# Designing a minibinder for a Marchantia glutaredoxin

The target is a glutaredoxin domain-containing protein from Marchantia polymorpha.

Target sequence: MICSKNSENAVVVYSKSWCPYCGRVKSLFRELGVEFLLIELDNLVEEQEVQEALRRLTRQSTVPNIFIGGKHIGGCDDTMDLHRRGQLMPLLTAAGAKISKS

Starting minibinder: QKLEPLSKEEFKKVMYAIVPAAERLAKKYGVKASSDTISEVMEEAGKELKKYLGAVKEYQKLMYEYMEKLFKEKAAQ

Predicted starting complex, target first:
Amino acid sequence: MICSKNSENAVVVYSKSWCPYCGRVKSLFRELGVEFLLIELDNLVEEQEVQEALRRLTRQSTVPNIFIGGKHIGGCDDTMDLHRRGQLMPLLTAAGAKISKS
Amino acid sequence: QKLEPLSKEEFKKVMYAIVPAAERLAKKYGVKASSDTISEVMEEAGKELKKYLGAVKEYQKLMYEYMEKLFKEKAAQ
């Protein structure tokens, strides 16, 4: 399930609704006008199964857990570092991310 | 001593409010203050304390105490 979500969507954000660092990433993407698939793990019956699958796939057990163009980016610090270095927008563009809100 | 459960929104408020304290504790004990490490400690402390529910400030105090314990353990690694 997570492999198809990660490959079929330009941007996927695995999140927990109470997590402040997830909030920071969501705010950044919304500020940039980037559309993303949001998966709030704490709203899922299968929360533990998805979280374990992400750990096995990425070696990251924490949220936020970010995928762009099917590539594991990392968490909040990794995303903010890419943005600070001017490399986040090129990655989003290369992945075909939509920059709009409907 | 018996506390009522926090709502989902109240729990979110506590988690957002304690980030500066978690960052200060990481620094105090020489633990890297990465978002991964801090969120891991906050989640673990929150799970241990979810049965202690009452006023938001009282829950924040309990979270601080448990986070401090967890950061001390990480520093000893």
């Amino acid at each position: 399930m997570i492999c198809s979500k990660n490959s079929e969507n330009a941007v996927v954000v695995y999140s927990k609704s109470w997590c402040p660092y997830c909030g920071r990433v969501k705010s950044l993407f919304r500020e940039l006008g980037v559309e993303f698939l949001l998966i709030e793990l704490d709203n899922l019956v299968e929360e533990q199964e998805v979280q374990e699958a992400l750990r096995r796939l990425t070696r990251q057990s924490t949220v936020p857990n970010i995928f762009i163009g099917g590539k594991h980016i990392g968490g909040c610090d990794d995303t903010m570092d890419l943005h600070r270095r001017g490399q986040l927008m090129p990655l989003l563009t290369a992945a075909g991310a939509k920059i709009s809100k409907s | 001593q018996k506390l009522e459960p926090l709502s989902k929104e109240e729990f979110k408020k506590v988690m957002y409010a304690i980030v500066p304290a978690a960052e200060r504790l990481a620094k105090k004990y020489g633990v890297k203050a990465s978002s991964d490490t801090i969120s891991e400690v906050m989640e673990e402390a929150g799970k241990e304390l979810k049965k202690y529910l009452g006023a938001v400030k009282e829950y924040q105090k309990l979270m601080y105490e448990y986070m401090e314990k967890l950061f001390k353990e990480k520093a000893a690694q």

Every structure and every change in binding described here is computed, not measured.

## Around the target's Trp18 and Tyr21

Q: After F11Y+K12A+S35G+E43D, does predicted binding to the target go down?

A: Yes, it goes down. In the starting binder, Phe11, Lys12 and Glu43 rest against the target's Trp18, and Glu43 forms a salt bridge with the target's Lys16. The binder's Ser35 touches the target's Tyr21 and hydrogen-bonds to its Asp77. Glycine has no hydroxyl, and alanine and aspartate have less reach, so several contacts may suffer at once. The model cannot place this candidate reliably, leaving its new contacts unknown.

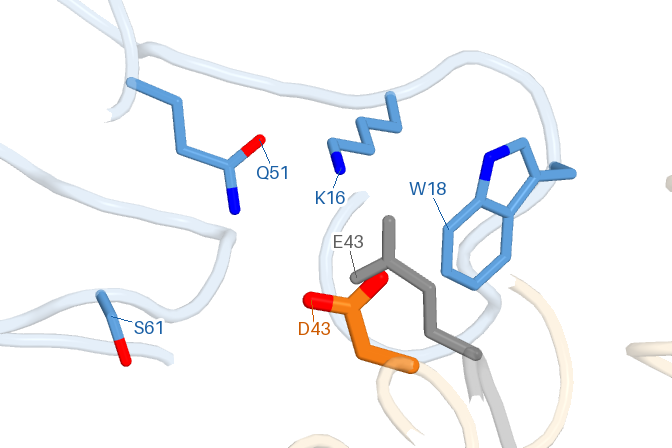
E43D near the target's Lys16 and Trp18, with the old side chain gray, the new one orange and target residues blue. Throughout, dashed lines are the polar contacts of just the one model drawn; only those that persist from model to model count as bonds in the text.

Q: Does K27R improve or worsen predicted binding?

A: Neither; it looks neutral. Position 27, on the binder's first helix, makes no lasting target contact as lysine or arginine, and the charge stays positive. The starting design remains the best so far.

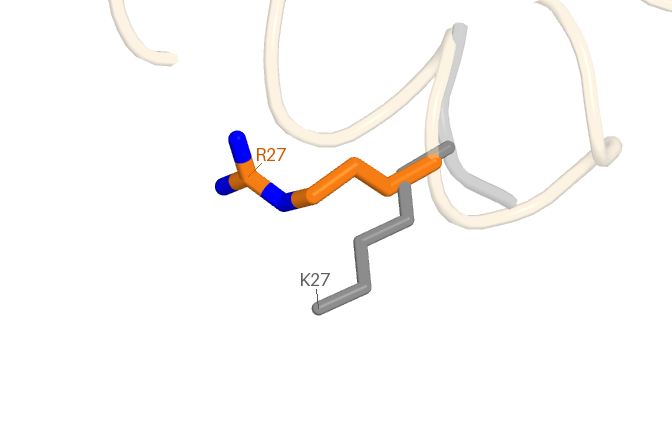
K27R, with no target residue close enough to show.

Q: Is M15Y+S34Y+I38W+S39I tolerated without loss of predicted affinity?

A: No, affinity is expected to fall. The binder's Met15 lies against the target's Trp18, and its Ile38 against Tyr21. Its Ser34 only grazes the target's Asp77, while Ser39 brushes Cys19, Tyr21, Thr62 and Val63. Every replacement is bulkier, so crowding is plausible, but no dependable complex emerges to show where.

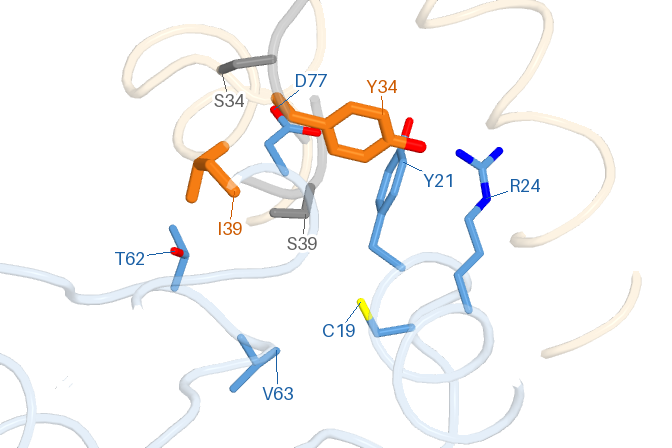
S39I and S34Y, overlaid on the earlier design's pose, near the target's Tyr21, Thr62, Val63 and Asp77.

Q: Would F11M+V19F+I38L+E43G be a step backward for this binder?

A: Yes, modelled binding worsens, and the binder's placement becomes uncertain. Its Val19 sits against the target's Pro20, where phenylalanine may be too large. Glycine at 43 cannot form the salt bridge to the target's Lys16, and the other two mutations reshape side chains lying on the target's Trp18 and Tyr21. Any of these could contribute.

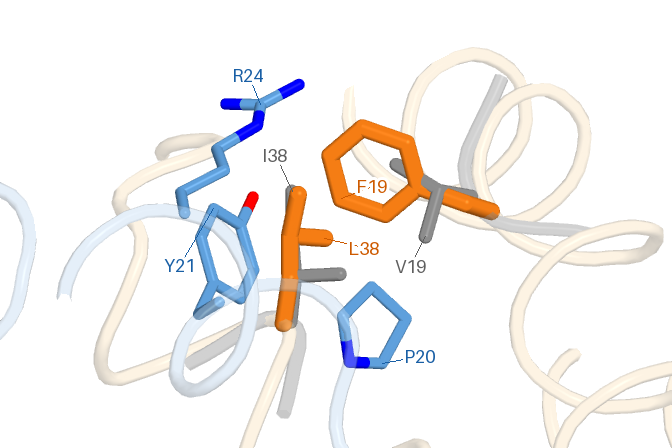
V19F and I38L beside the target's Pro20, Tyr21 and Arg24.

Q: With K8L+F11W+E23Y+S35Y, is predicted binding tightened or loosened?

A: Loosened, by the look of it. The binder's Lys8 hydrogen-bonds to the target's Asn43, and its Glu23 hydrogen-bonds to Tyr21 and pairs with Arg24. Leucine cannot make that first bond, and tyrosine lacks glutamate's charge. Large rings also arrive at binder positions 11 and 35, facing the target's Trp18 and Asp77. Lost polar contacts and added bulk may both matter, though the model finds no convincing arrangement to inspect.

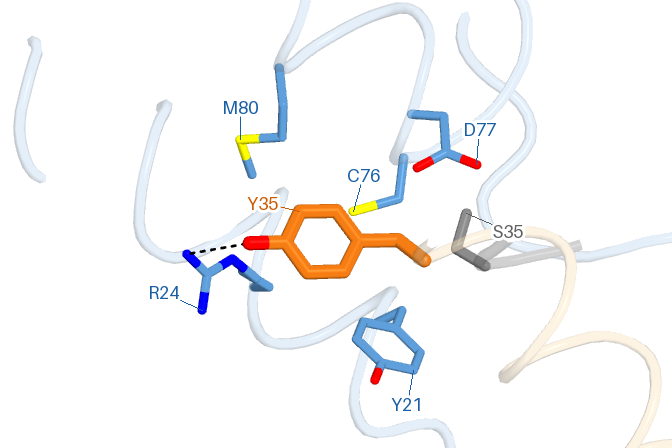
S35Y among the target's Tyr21, Cys76 and Asp77.

## The target's Pro20 and its neighbours

Q: Does M15W+Y16F bring predicted binding down?

A: Yes, it drops. The binder's Met15 meets the target's Trp18, and its Tyr16 covers Cys19 and Pro20. The mutations swap a flexible chain for a rigid double ring and remove a hydroxyl. Tyr16 shows no hydrogen bond to the target, which makes the tryptophan a tempting suspect, but without a trustworthy structure the two cannot be separated.

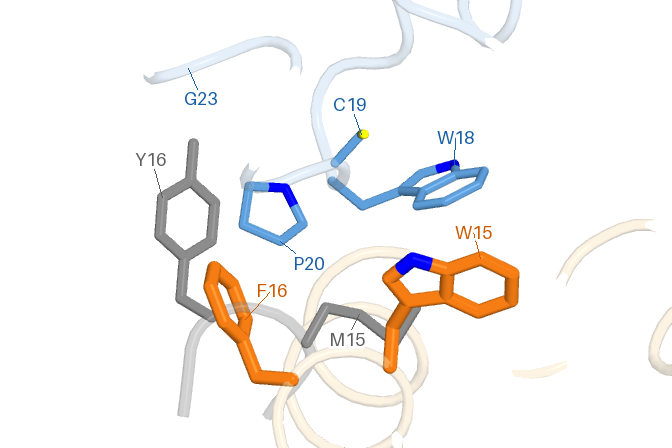
Y16F and M15W beside the target's Trp18, Cys19 and Pro20.

Q: Is predicted binding better or worse with V19A+E65K?

A: Better. The binder's Ala19 still touches the target's Pro20, as valine did, and the binder's Tyr16 now reaches the target's Trp18 too. A smaller side chain may let the first helix settle more comfortably. Position 65, on the third helix, has no regular target contact before or after, though its charge reversal could act indirectly. Both mutations carry forward in the new best design so far.

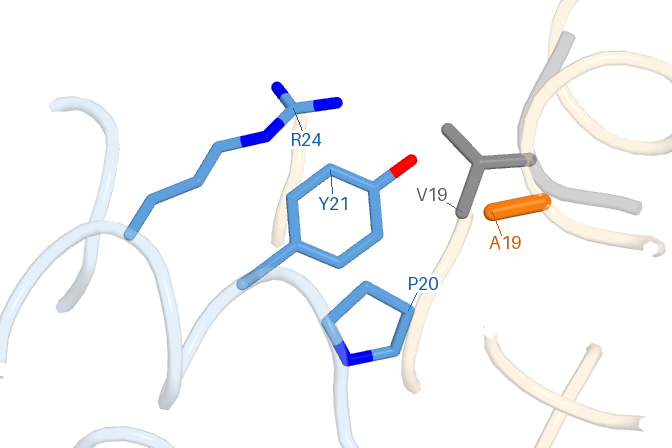
V19A next to the target's Pro20, Tyr21 and Arg24.

Q: Can the binder take A19H+S35D+D36K+E43Q without losing predicted affinity?

A: No, the predicted loss is large, and no reliable complex forms in the model. Histidine puts bulk back against the target's Pro20. Aspartate at 35 brings a negative charge to where serine bonded with the target's Asp77, which probably repels it. Lysine at 36 might suit the target's nearby Asp78, but it replaces an aspartate that hydrogen-bonds to the target's Thr62. Glutamine at 43 lacks the charge that paired with the target's Lys16.

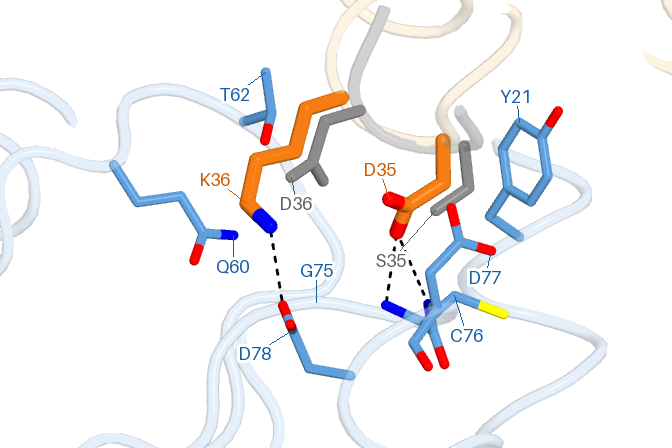
S35D and D36K near the target's Thr62, Asp77 and Asp78.

Q: Would M15Q+Y29L+E43D+L70E set the design back?

A: Yes, computed binding is far worse, with no clear docking position. The mutations at 15 and 43 make one partner of the target's Trp18 more polar and shorten another, which may also strain the salt bridge to the target's Lys16. The binder's Tyr29 and Leu70 have no consistent target contact, but replacing them could disturb its own fold.

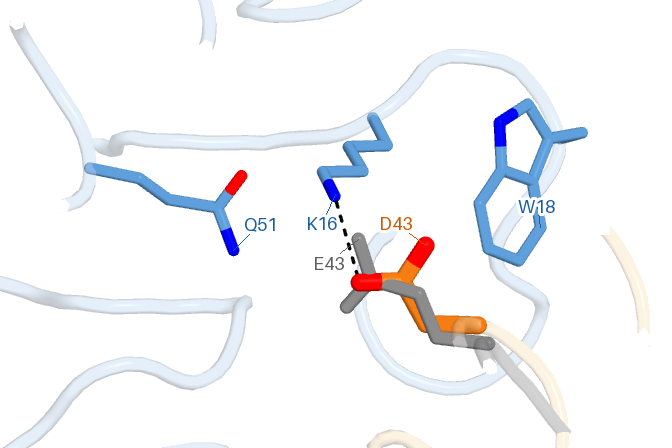
E43D facing the target's Lys16, Trp18 and Gln51.

Q: Does Y16V+I38Y tighten or loosen the modelled interaction?

A: It loosens it greatly. The binder's Tyr16 spans the target's Trp18, Cys19 and Pro20, a stretch that valine is probably too short to cover. At binder position 38, tyrosine may crowd the target's Tyr21, where isoleucine fitted. Both ideas are inferences, since the model cannot settle on how this candidate sits.

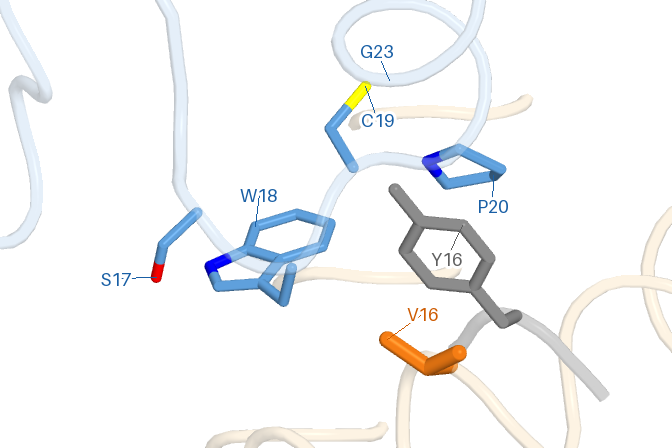
Y16V beside the target's Trp18, Cys19 and Pro20.

Q: After M15Q+Y16R, does predicted binding fall?

A: Yes, steeply. The binder's Met15 and Tyr16 present mostly nonpolar surface to the target's Trp18, Cys19 and Pro20. An amide and a positive charge are likely poorer matches for that patch, although the predicted complex is too uncertain to give new contacts.

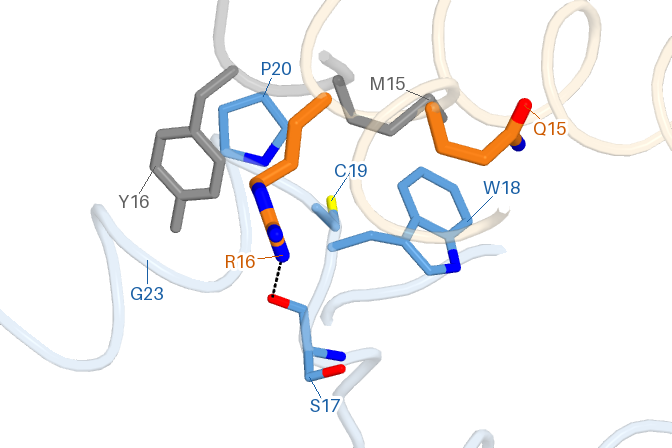
Y16R and M15Q near the target's Trp18, Cys19 and Pro20.

## The sides of the target's Trp18

Q: Does G46M help or hurt predicted binding?

A: It helps, by a large margin. Gly46, on the binder's second helix, has no stable target contact, whereas methionine reaches the target's Trp18. Its flexible, hydrophobic chain probably fills empty space beside the ring, and methionine also favors a helix more than glycine does. The binder's Tyr16 gives up its contact with that tryptophan, yet this single mutation produces the new best design so far.

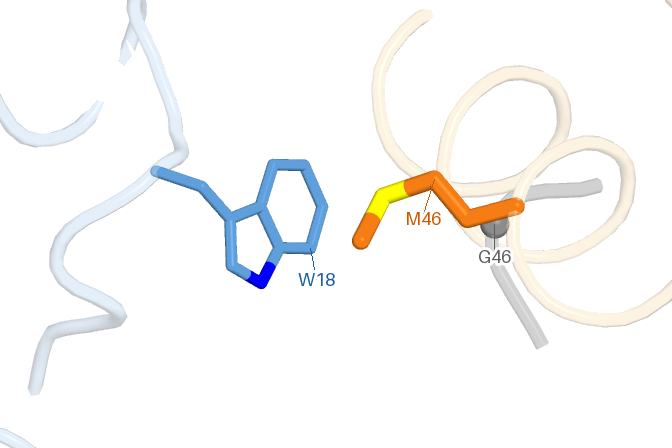
G46M beside the target's Trp18.

Q: Is K2N+F11L tolerated as far as predicted affinity goes?

A: Yes, and predicted affinity even improves. The binder's Phe11 touched the target's Trp18 at the start, but no longer does so consistently in the best design so far. Leucine restores the contact, perhaps because it fits the remaining space better than a flat ring. Position 2, in a binder loop, shows no persistent target contact either way, so leucine is the likelier cause, though it is not tested alone. Both mutations are kept.

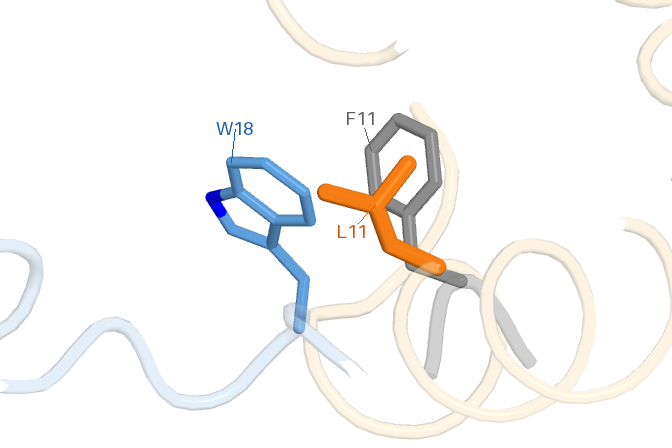
F11L next to the target's Trp18.

Q: Would E43T be a step backward?

A: Yes, predicted binding worsens. The binder's Glu43 lies along the target's Lys16 and Trp18 and forms a salt bridge with the lysine. Short, uncharged threonine loses that bridge and only skims the tryptophan. It also removes a like-charge encounter with the target's Glu47, which apparently does not compensate. Both length and charge seem useful here, consistent with the earlier candidates carrying aspartate, glycine or glutamine.

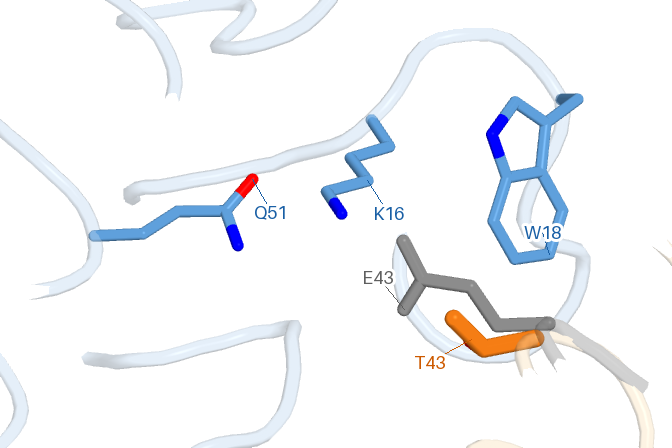
E43T near the target's Lys16, Trp18 and Gln51.

## From the target's Tyr21 to its Thr62 loop

Q: With L11F+I38V, is the predicted hold on the target tighter or looser?

A: Looser, it seems. Returning to phenylalanine at binder position 11 loses the contact with the target's Trp18. The binder's Val38 still meets the target's Tyr21, and its Ser39 now leans on that ring too. The result supports leucine at 11, but the smaller valine may share the blame.

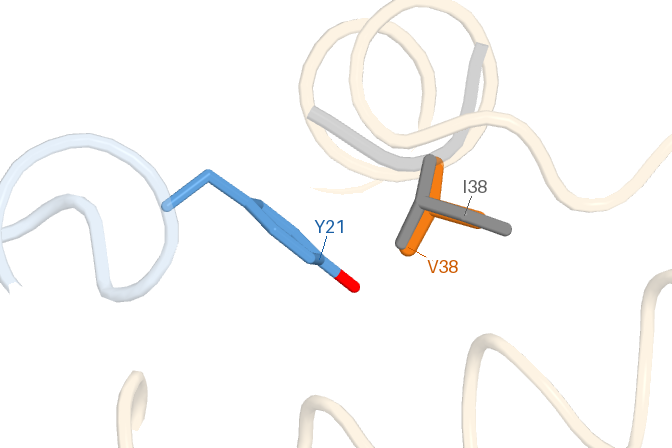
I38V against the target's Tyr21.

Q: Does predicted binding go down with E4R+A33P+S39Y+E44Q?

A: No, it goes up instead. The binder's Ser39 makes only glancing contacts, but Tyr39 presses against the target's Trp18, Cys19, Thr62 and Val63 and hydrogen-bonds to its Lys16. A long ring with a polar tip seems to suit this space in a way that branched isoleucine, tried earlier among other mutations, may not.

The binder's Glu40 also gains contact with the target's Thr62. Its Glu43 packs less closely against the target's Lys16 but keeps the salt bridge, and the like-charge approaches of binder Asp36 and Glu43 to target Asp78 and Glu47 disappear. Binder positions 4, 33 and 44 make no sustained target contact before or after. Tyr39 is the most visible explanation, but the gain belongs to all four mutations together, and all are kept.

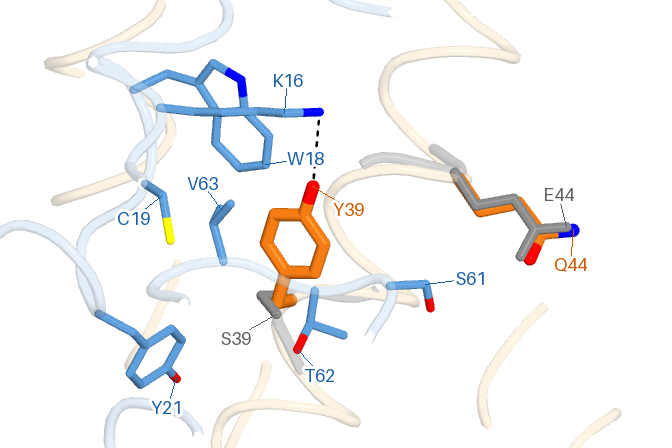
S39Y and E44Q, with the target's Lys16, Trp18, Cys19, Thr62 and Val63.

## What this target wants from a binder

That last candidate is the best overall, carrying K2N+E4R+F11L+V19A+A33P+S39Y+E44Q+G46M+E65K. Its modelled interface is confident, and its predicted binding is far better than the starting design's.

Final sequence: QNLRPLSKEELKKVMYAIAPAAERLAKKYGVKPSSDTIYEVMEQAMKELKKYLGAVKEYQKLMYKYMEKLFKEKAAQ

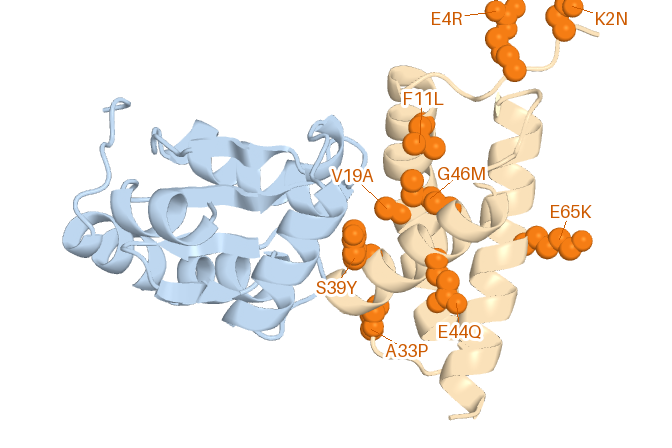
The final complex, with the target pale blue, the binder pale orange and side chains that differ from the start as orange spheres.

The predictions favor surrounding the target's Trp18 with well-fitted nonpolar surface from the binder's Leu11, Met15 and Met46, helped by the long chains of Lys12 and Glu43. Met46 is the clearest individual gain. Against the target's Pro20, they favor a small residue at binder position 19, alongside Tyr16 and Met42. The binder's Ile38 suits the target's Tyr21, and its Tyr39 links the Trp18 region to the Thr62 loop.

Around that packing, the favored design keeps its polar pairs: binder Lys8 with target Asn43, Glu23 with Tyr21 and Arg24, Ser35 with Asp77, Asp36 with Thr62, and Glu43 with Lys16.

The predictions argue against shortening or neutralizing the binder's Glu43. More tentatively, since these mutations come only in combinations, they disfavor large rings at binder positions 11, 15, 19 and 38, glutamine at 15, and replacing Tyr16 or Ser35. Added bulk appears to pay where a small residue leaves room, as at 39 and 46, and seldom where a side chain already fits.